Biochemist: Let's start with the target, a PRC-barrel domain-containing protein from Thermoactinomycetaceae: MRKSQDVIGLPVYHAQTGRHLGTVRDLLFDEMQRFCGLLLEDGGVFKPGRYLPSELIGAIGTDAVMADSEPIPYSSPQALQRWTGMLTGQRKLRGRPVMTEQGQALGMVEDVYFLENAGTLVGYELSDGWWSDWREGRKVLRAPCPLIWGEEILIAPAVGWQMDE
And this is the starting binder, a 76-residue minibinder: MSKRKKMTLEDFLKELDEINEWFAKQLYRKTKEIIKAKDNPEKLKRAVKKLERMLLAYYRNFRDLIKEYKKSIEEQ

This is the structural model for those sequences.
């Protein structure tokens, strides 16, 4: 179990050759809230973007990601619309309000916990703002059921989630 | 305000070419890895497993790209 922001910024190396393949820019999730792969930092103005499908990840270590293949190039920004990113895209998770079905605000998404073995999201770290976080710490919302990914907000169902701390 | 852009047929065909070119390169490399590993059963098992994962990644991404294009057609 890892936090997504602990993976963002890690170098990616080819497991066979040791070649540096890029740096993790974001994590990508599908509409079933499953981890689908890593978006890599851009290779420059005239180079295609690149992403690494979760099937081609050998290991997500503490200090590096080891890849079994080179990442897949893409040219069109519309190709990224297949996924929800943690930090990038129109539907990015970070900063989204989380509310209960009764309209109670629980905070905003700051980070997520996911299972490294191409698993699902297993928790959300919530923030009420920089000052509140410093004074009270961040809340962790665990959900045996996933949150509902609405167009503007995330919704906690009436049952099936727990607030830690 | 940035608008969400539909995937045109030209965009879709370009992205398919990207994925298929990548696939051809990876298939060639994985096949060479298997040939180099032929006399070591443990290396051979690992090489075949990596090929299988690459094929699954190709299939999923090809399928998902088609689904994204279909959404663009249905939103006209």
């Amino acid at each position: 179990m890892r936090k997504s922001q602990d993976v963002i910024g890690l170098p990616v190396y080819h497991a066979q050759t040791g070649r540096h393949l890029g740096t993790v820019r974001d994590l990508l999730f599908d509409e079933m809230q499953r981890f689908c792969g890593l978006l890599l930092e851009d290779g420059g103005v005239f180079k295609p973007g690149r992403y690494l499908p979760s099937e081609l990840i050998g290991a997500i270590g503490t200090d590096a990601v080891m890849a079994d293949s080179e990442p897949i190039p893409y040219s069109s920004p519309q190709a990224l619309q297949r996924w929800t990113g943690m930090l990038t895209g129109q539907r990015k998770l970070r900063g989204r309000p989380v509310m209960t079905e009764q309209g109670q605000a629980l905070g905003m998404v700051e980070d997520v916990y996911f299972l490294e073995n191409a698993g699902t999201l297993v928790g959300y770290e919530l923030s009420d703002g920089w000052w509140s976080d410093w004074r009270e710490g961040r809340k962790v919302l665990r959900a045996p059921c996933p949150l509902i990914w609405g167009e503007e907000i995330l919704i906690a169902p009436a049952v099936g989630w727990q607030m830690d701390e | 305000m940035s608008k969400r852009k539909k995937m045109t047929l030209e965009d879709f065909l370009k992205e398919l070419d990207e994925i298929n070119e990548w696939f051809a390169k990876q298939l060639y490399r994985k096949t060479k890895e298997i040939i180099k590993a032929k006399d070591n059963p443990e290396k051979l098992k690992r090489a075949v497993k990596k090929l299988e994962r690459m094929l699954l990644a190709y299939y999923r991404n090809f399928r998902d790209l088609i689904k994204e294009y279909k959404k663009s057609i249905e939103e006209q």
Where on the target does it sit?

Structural biologist: On a surface with a greasy middle and a polar, charged rim. Target residues Pro53, Leu56, Ile72 and Pro73 form the middle. Around them lie Asp68, Ser69, Glu70, Ser75 and Glu55, with Gln78, Gln81 and Arg82 on a nearby helix. The binder uses two helices and the loop before them. Its Trp22 and Ala57 cover the middle, while Glu15, Glu18, Lys30, Arg60 and Glu68 work the rim. All of this, poses and outcomes alike, is computed by a structure prediction model, not measured, and real binding may differ.

Biochemist: Take R29Q/A57K, one substitution on each helix. Is binding to the target diminished in this mutant?

Structural biologist: Yes, it is predicted to be greatly diminished. In the starting design, Arg29 forms a salt bridge with the target's Glu70, and Ala57 nestles against Pro53, Glu55 and Leu56. The mutant's pose is too uncertain to assign new contacts. A long, charged lysine probably suits that greasy spot poorly, but the pair doesn't show which substitution matters more.

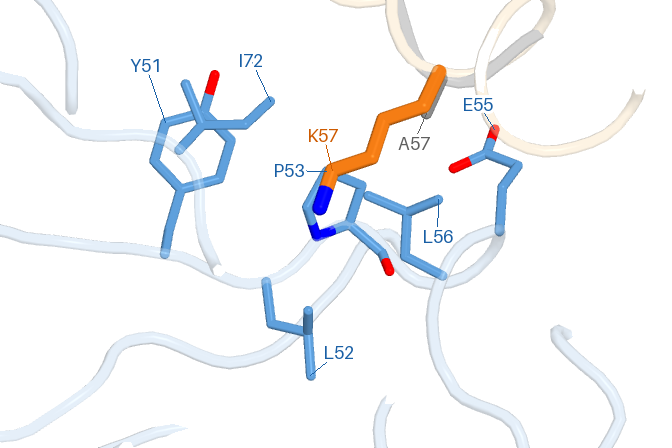
Close-up of A57K laid onto the earlier design's pose, with the old side chain gray, the new one orange, and target residues Tyr51, Leu52, Pro53, Glu55, Leu56 and Ile72 blue. Dashes in these pictures mark polar contacts in a single prediction; some don't hold up in repeat predictions, and the text doesn't count them.

Biochemist: Back to the starting design, then. Is binding enhanced by W22L/K30L, both on helix 1?

Structural biologist: No, the model expects it to be far weaker. Trp22 lies against Leu56, Ile72 and Pro73 and hydrogen-bonds to the backbone of Glu70 and Pro71. Lys30 hydrogen-bonds to Ser69 and to the backbone of Asp68. Leucine is smaller than tryptophan and can make neither residue's hydrogen bonds, which may explain the drop, though the two losses can't be separated. Again, the mutant has no reliable pose.

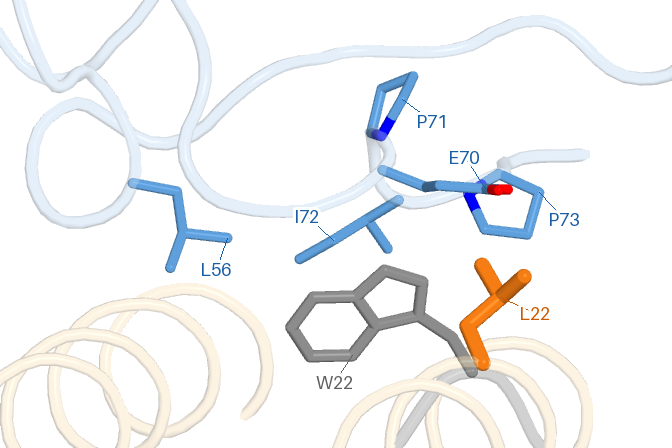
Close-up of W22L laid onto the earlier design's pose, with target residues Leu56, Glu70, Pro71, Ile72 and Pro73.

Biochemist: Next is L65A/E68D, near the end of helix 2. Does it weaken or strengthen binding?

Structural biologist: It weakens it, and by a large margin in the prediction. Leu65 only grazes the target's Arg82, whereas Glu68 hydrogen-bonds to Gln81 and lies against both Gln81 and Arg82. Both replacements are shorter, so lost reach is a plausible reason. The interface isn't confidently placed, however, and the substitutions were not tested apart.

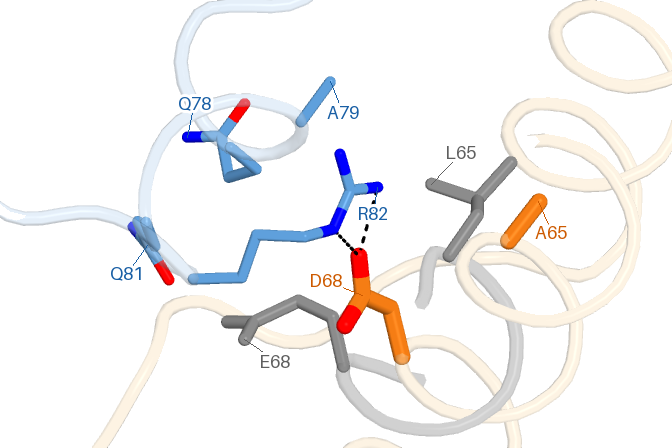
Close-up of E68D and L65A, with target residues Gln78, Ala79, Gln81 and Arg82.

Biochemist: The starting design still stands. Is the E18D mutant, on helix 1, a stronger binder?

Structural biologist: No, it is predicted to bind about as well. Glu18 touches Pro73 and hydrogen-bonds to Ser75. Asp18 keeps the hydrogen bond but, perhaps being shorter, loses the contact with Pro73. Elsewhere, the binder's Arg60 no longer rests against Glu55. The substitution isn't carried forward.

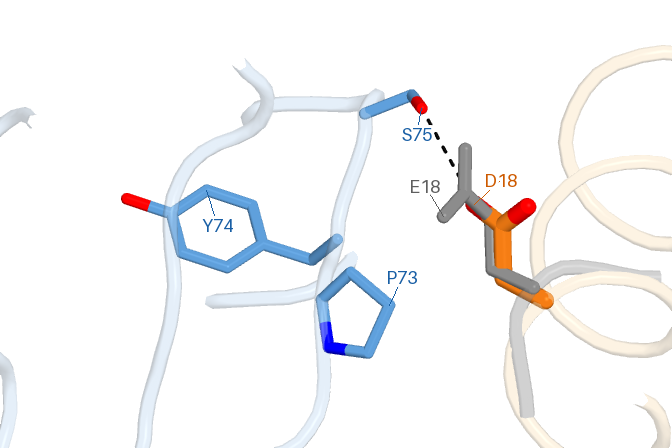
Close-up of E18D, with target residues Pro73, Tyr74 and Ser75.

Biochemist: E33D makes the same kind of change further along helix 1. Is binding diminished?

Structural biologist: No, it is undiminished in the model, though no better either. Glu33 just reaches the target's Gln16, and so does Asp33. With so little contact before or after, a neutral result is unsurprising. The working design stays as it was.

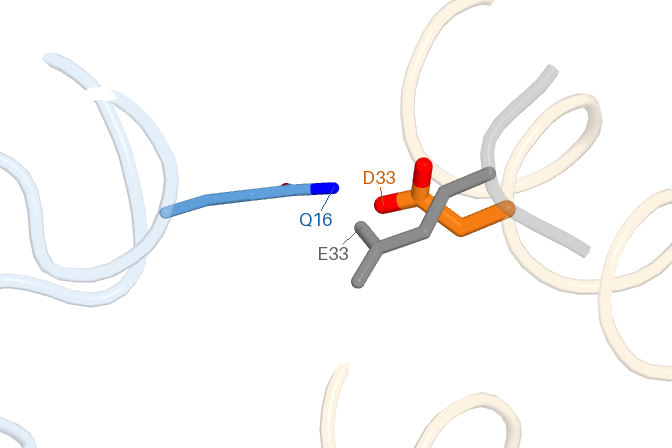
Close-up of E33D, with target residue Gln16.

Biochemist: What about K71E, near the end of helix 2? Is binding enhanced?

Structural biologist: No, it is predicted to be much diminished. Lys71 sits at the edge, only just touching the target's Glu31. Glutamate reverses the charge there, so repulsion between two acidic residues is a likely contributor. Still, such a slight contact doesn't fully account for so large a drop, and the mutant's pose is uncertain.

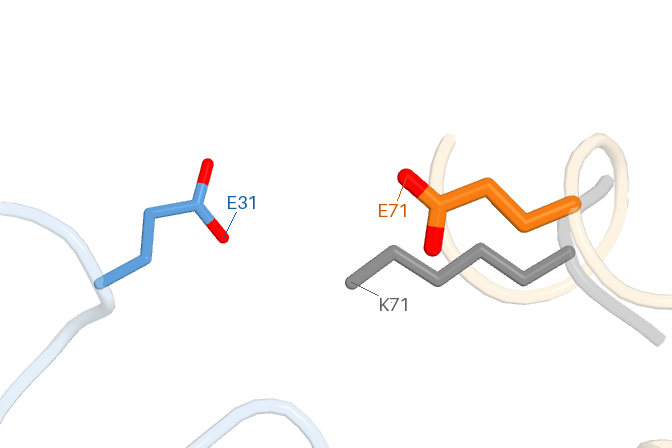
Close-up of K71E, with target residue Glu31.

Biochemist: Now M54L, in the middle of helix 2. Does it weaken or strengthen binding to the target?

Structural biologist: It strengthens it clearly, by prediction, and M54L joins the working design. Met54 lies against the target's Leu56, and Leu54 does the same. Both are nonpolar, so the contact itself doesn't explain the gain. The other change is that the binder's Gln26 now hydrogen-bonds to the backbone of Glu70.

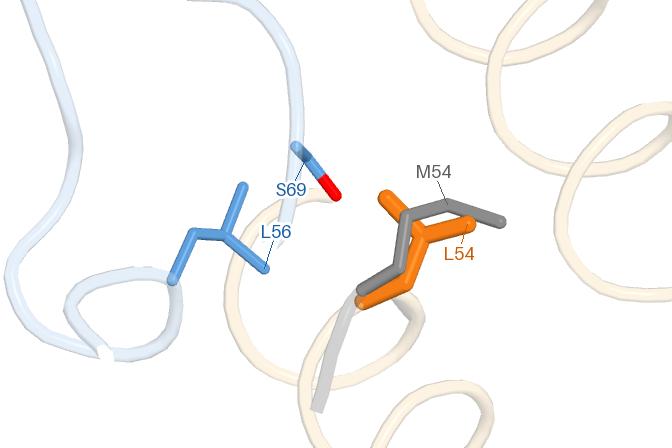
Close-up of M54L, with target residues Leu56 and Ser69.

Biochemist: With Leu54 in place, try E33R. Is that mutant a stronger binder?

Structural biologist: No, the model has it binding about as well. Arg33 only brushes Gln16, as Glu33 did. Elsewhere the changes are mixed: Lys50 gains a salt bridge with Asp68, but Gln26 loses its hydrogen bond to Glu70's backbone and Asn61 loses contact with Ile72. Position 33 seems too far out for its charge to matter much.

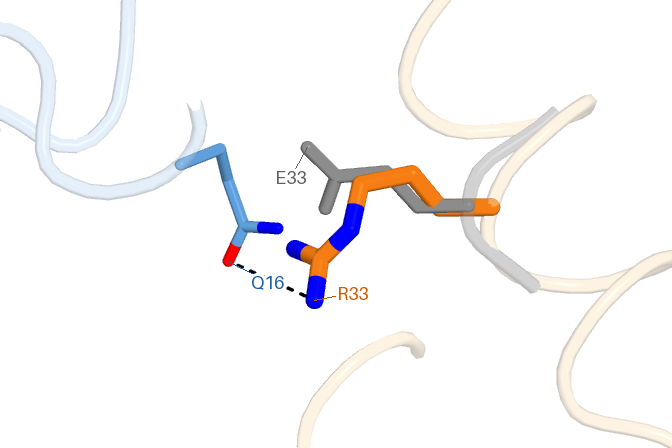
Close-up of E33R, with target residue Gln16.

Biochemist: R29M/R53K changes an arginine on each helix. Is binding diminished?

Structural biologist: No, it is predicted to be enhanced, plainly so, and both substitutions are carried forward. Arg29 gives up its salt bridge with Glu70, and Met29 has no steady contact with the target. Arg53 had a salt bridge with Asp68 and contacts with Glu55; Lys53 keeps only its place against Glu55. Meanwhile Lys25 forms a salt bridge with Glu70, and Gln26 hydrogen-bonds to Glu70's side chain. Those new contacts may compensate, but the pair doesn't show which substitution helps.

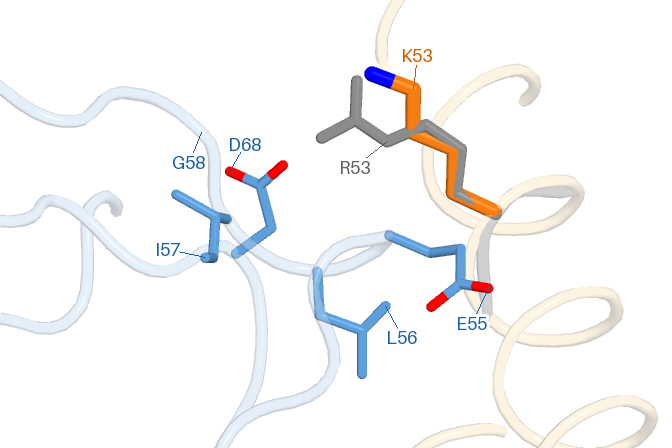
Close-up of R53K, with target residues Glu55, Leu56, Ile57, Gly58 and Asp68.

Biochemist: Starting from that version, is binding enhanced by E18N/K53E?

Structural biologist: No, it is essentially unaltered in the prediction. Asn18 keeps the hydrogen bond to Ser75 and touches Pro73, but drops the bonds to the backbone of Tyr74 and Ser75. Glu53 leaves Glu55 and ends up near Asp68, a like charge. Lys50 gains a salt bridge with that same Asp68, which may offset the cost. Neither substitution is kept.

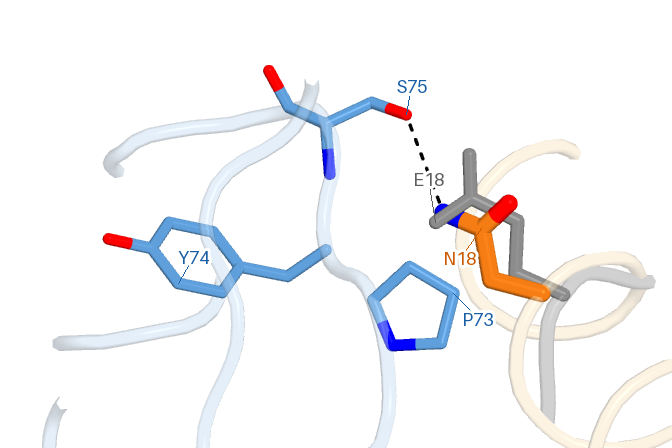
Close-up of E18N, with target residues Pro73, Tyr74 and Ser75.

Biochemist: Q26E puts an acid on helix 1, close to the target's Glu70. Does it weaken or strengthen binding?

Structural biologist: It strengthens it, a plain gain by prediction, and Glu26 enters the working design. Gln26 had hydrogen bonds to both the side chain and the backbone of Glu70. Glu26 keeps only the backbone one and rests against Ser69. Charge alone would argue against this change, and the contacts don't really explain the gain. Nearby, Trp22 now also reaches Pro53, and Glu18 touches Pro73.

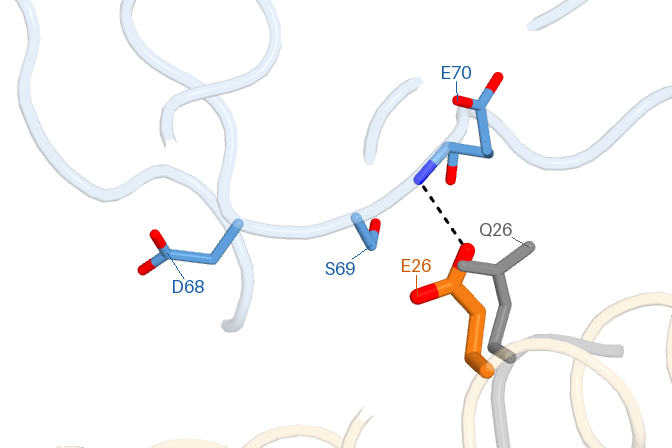
Close-up of Q26E, with target residues Asp68, Ser69 and Glu70.

Biochemist: In the loop before helix 1, is the K5I mutant a stronger binder?

Structural biologist: No, it is expected to bind about as well. Both Lys5 and Ile5 lie against Gln78, and in both cases the residue's own backbone hydrogen-bonds to Gln81. That bond doesn't come from the side chain, which may be why the swap matters so little. Lys5 stays.

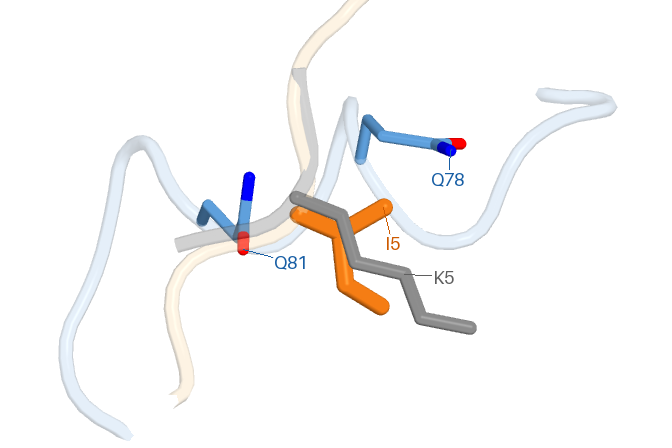
Close-up of K5I, with target residues Gln78 and Gln81.

Biochemist: E26I/A57V makes both positions more greasy. Is binding diminished?

Structural biologist: Yes, severely diminished, according to the model. Val57 keeps Ala57's contacts with Pro53, Glu55 and Leu56. Ile26 touches Glu70 but loses the hydrogen bond to its backbone and the contact with Ser69. A nonpolar side chain beside an acidic residue is a likely weakness, yet valine's extra bulk could also contribute, and the pair can't separate them.

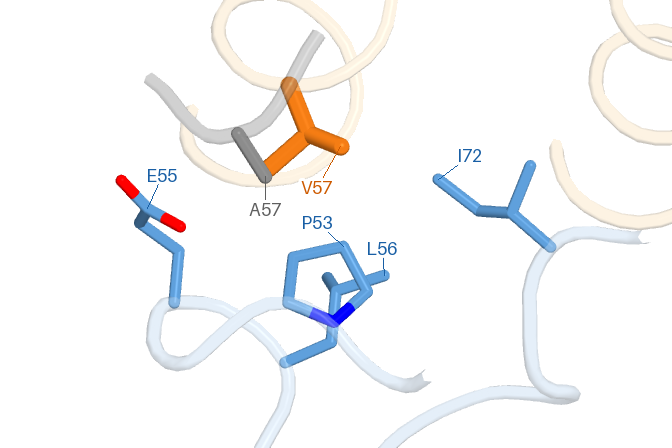
Close-up of A57V, with target residues Pro53, Glu55, Leu56 and Ile72.

Biochemist: Position 71 again, this time as K71R. Is binding enhanced?

Structural biologist: No, it is predicted to be about the same. Lys71 has no steady contact in the working design, while Arg71 forms a salt bridge with Glu31. That extra contact brings no visible benefit, perhaps because it lies at the edge. The positive charge is at least tolerated in either form.

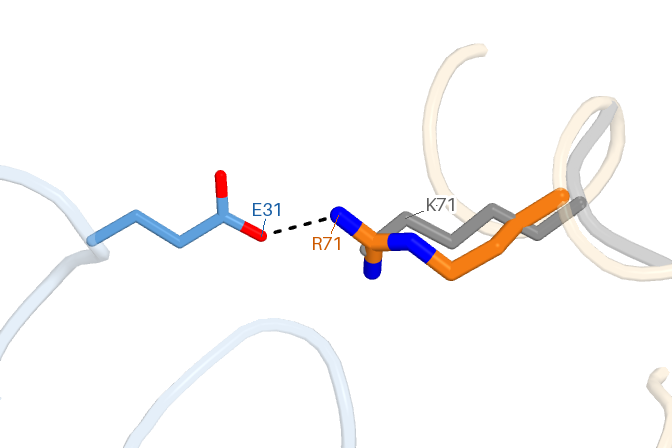
Close-up of K71R, with target residue Glu31.

Biochemist: And K5E, which reverses the charge in the loop? Does it weaken or strengthen binding?

Structural biologist: Neither; it's steady in the prediction. Glu5 stays against Gln78, and its backbone still hydrogen-bonds to Gln81. The neighbours it touches are uncharged, so the reversal may simply have little to act on. The working design is unchanged.

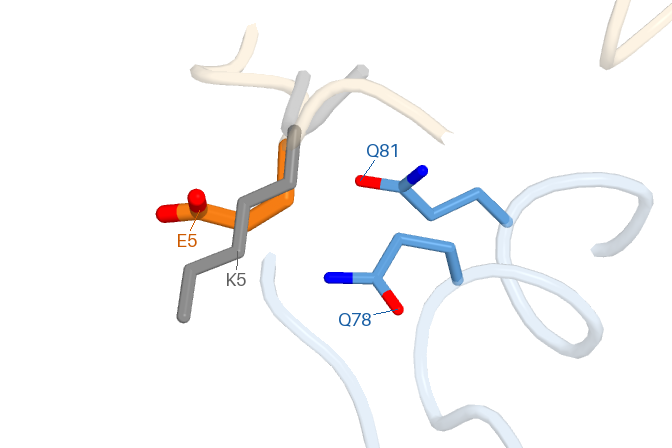
Close-up of K5E, with target residues Gln78 and Gln81.

Biochemist: Is F23Y, next to Trp22 on helix 1, a stronger binder?

Structural biologist: No, the model sees it binding about as well. Neither Phe23 nor Tyr23 makes a steady contact with the target. The substitution keeps an aromatic ring and adds a hydroxyl, a modest change away from the interface. Phe23 remains.

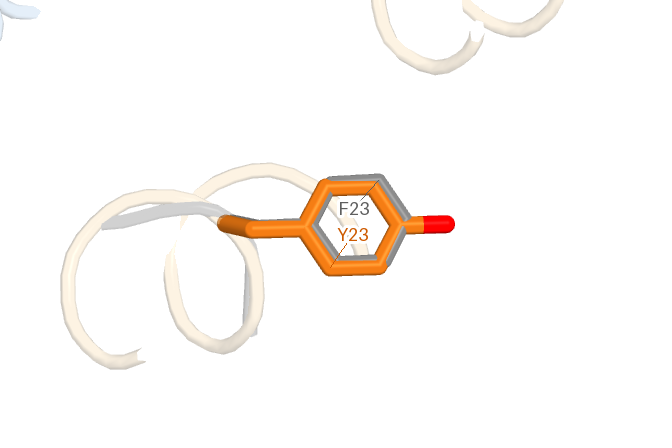
Close-up of F23Y, where no target residue is close enough to be drawn.

Biochemist: Then K5I/L27S, pairing the loop with helix 1. Is binding diminished?

Structural biologist: No, it is undiminished by prediction, and not improved. Ile5 repeats Lys5's contacts with Gln78 and Gln81. Position 27 has no steady contact with the target as leucine or as serine, so the interface offers little reason for a shift. Neither substitution is adopted.

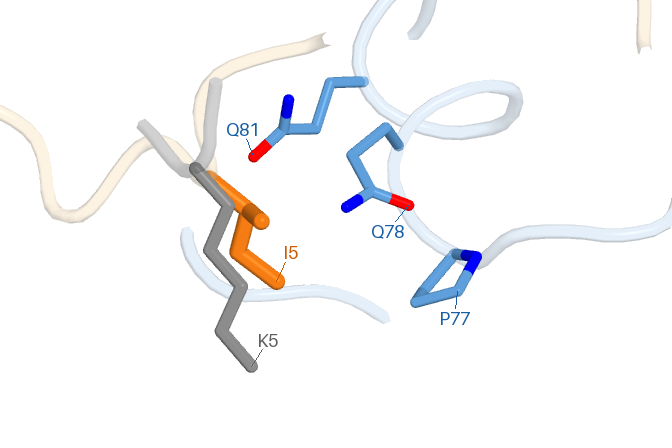
Close-up of K5I, with target residues Pro77, Gln78 and Gln81.

Biochemist: So which design comes out best overall?

Structural biologist: The one carrying M54L, R29M/R53K and Q26E. It is predicted to bind far better than the starting design, with a confidently modelled interface: MSKRKKMTLEDFLKELDEINEWFAKELYMKTKEIIKAKDNPEKLKRAVKKLEKLLLAYYRNFRDLIKEYKKSIEEQ

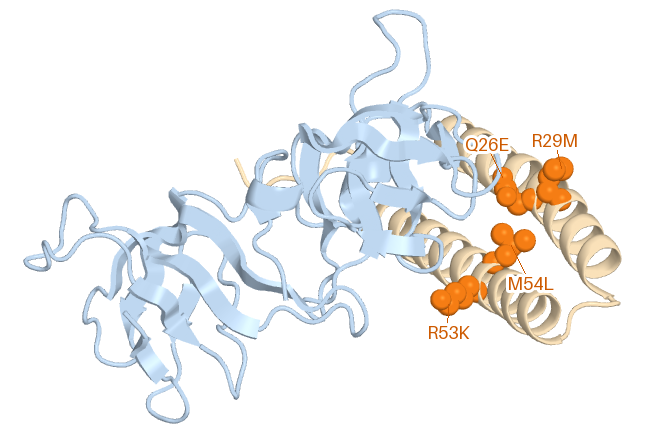
The whole final complex, with the target pale blue, the binder pale orange, and the side chains that differ from the start shown as orange spheres.

Biochemist: What does this target want from a binder, then?

Structural biologist: For the greasy middle, the predictions favor a large aromatic at 22, leucine over methionine at 54, and small alanine at 57. The cases for 22 and 57 rest on paired substitutions, so they are suggestive only.

On the rim, they favor glutamate at 26: it beats glutamine, and isoleucine appears only in a pair that fails. Position 18 accepts glutamate or aspartate, and asparagine in a pair, all hydrogen-bonding to Ser75. Keeping Lys30 and Glu68 looks prudent, though each was changed only alongside another residue. Position 71 should stay positive, as lysine or arginine, because glutamate is sharply worse near Glu31.

The salt bridge from Arg29 to Glu70 seems dispensable, since methionine there is part of an improved pair. Lysine at 53 belongs to that same pair, so its own value is unsettled. Positions 5, 33 and 23 tolerate the changes tried and offer little to gain.

What to avoid, then, is acid at 71 and, more tentatively, bulk or charge at 57, a greasy side chain at 26, and the loss of Trp22.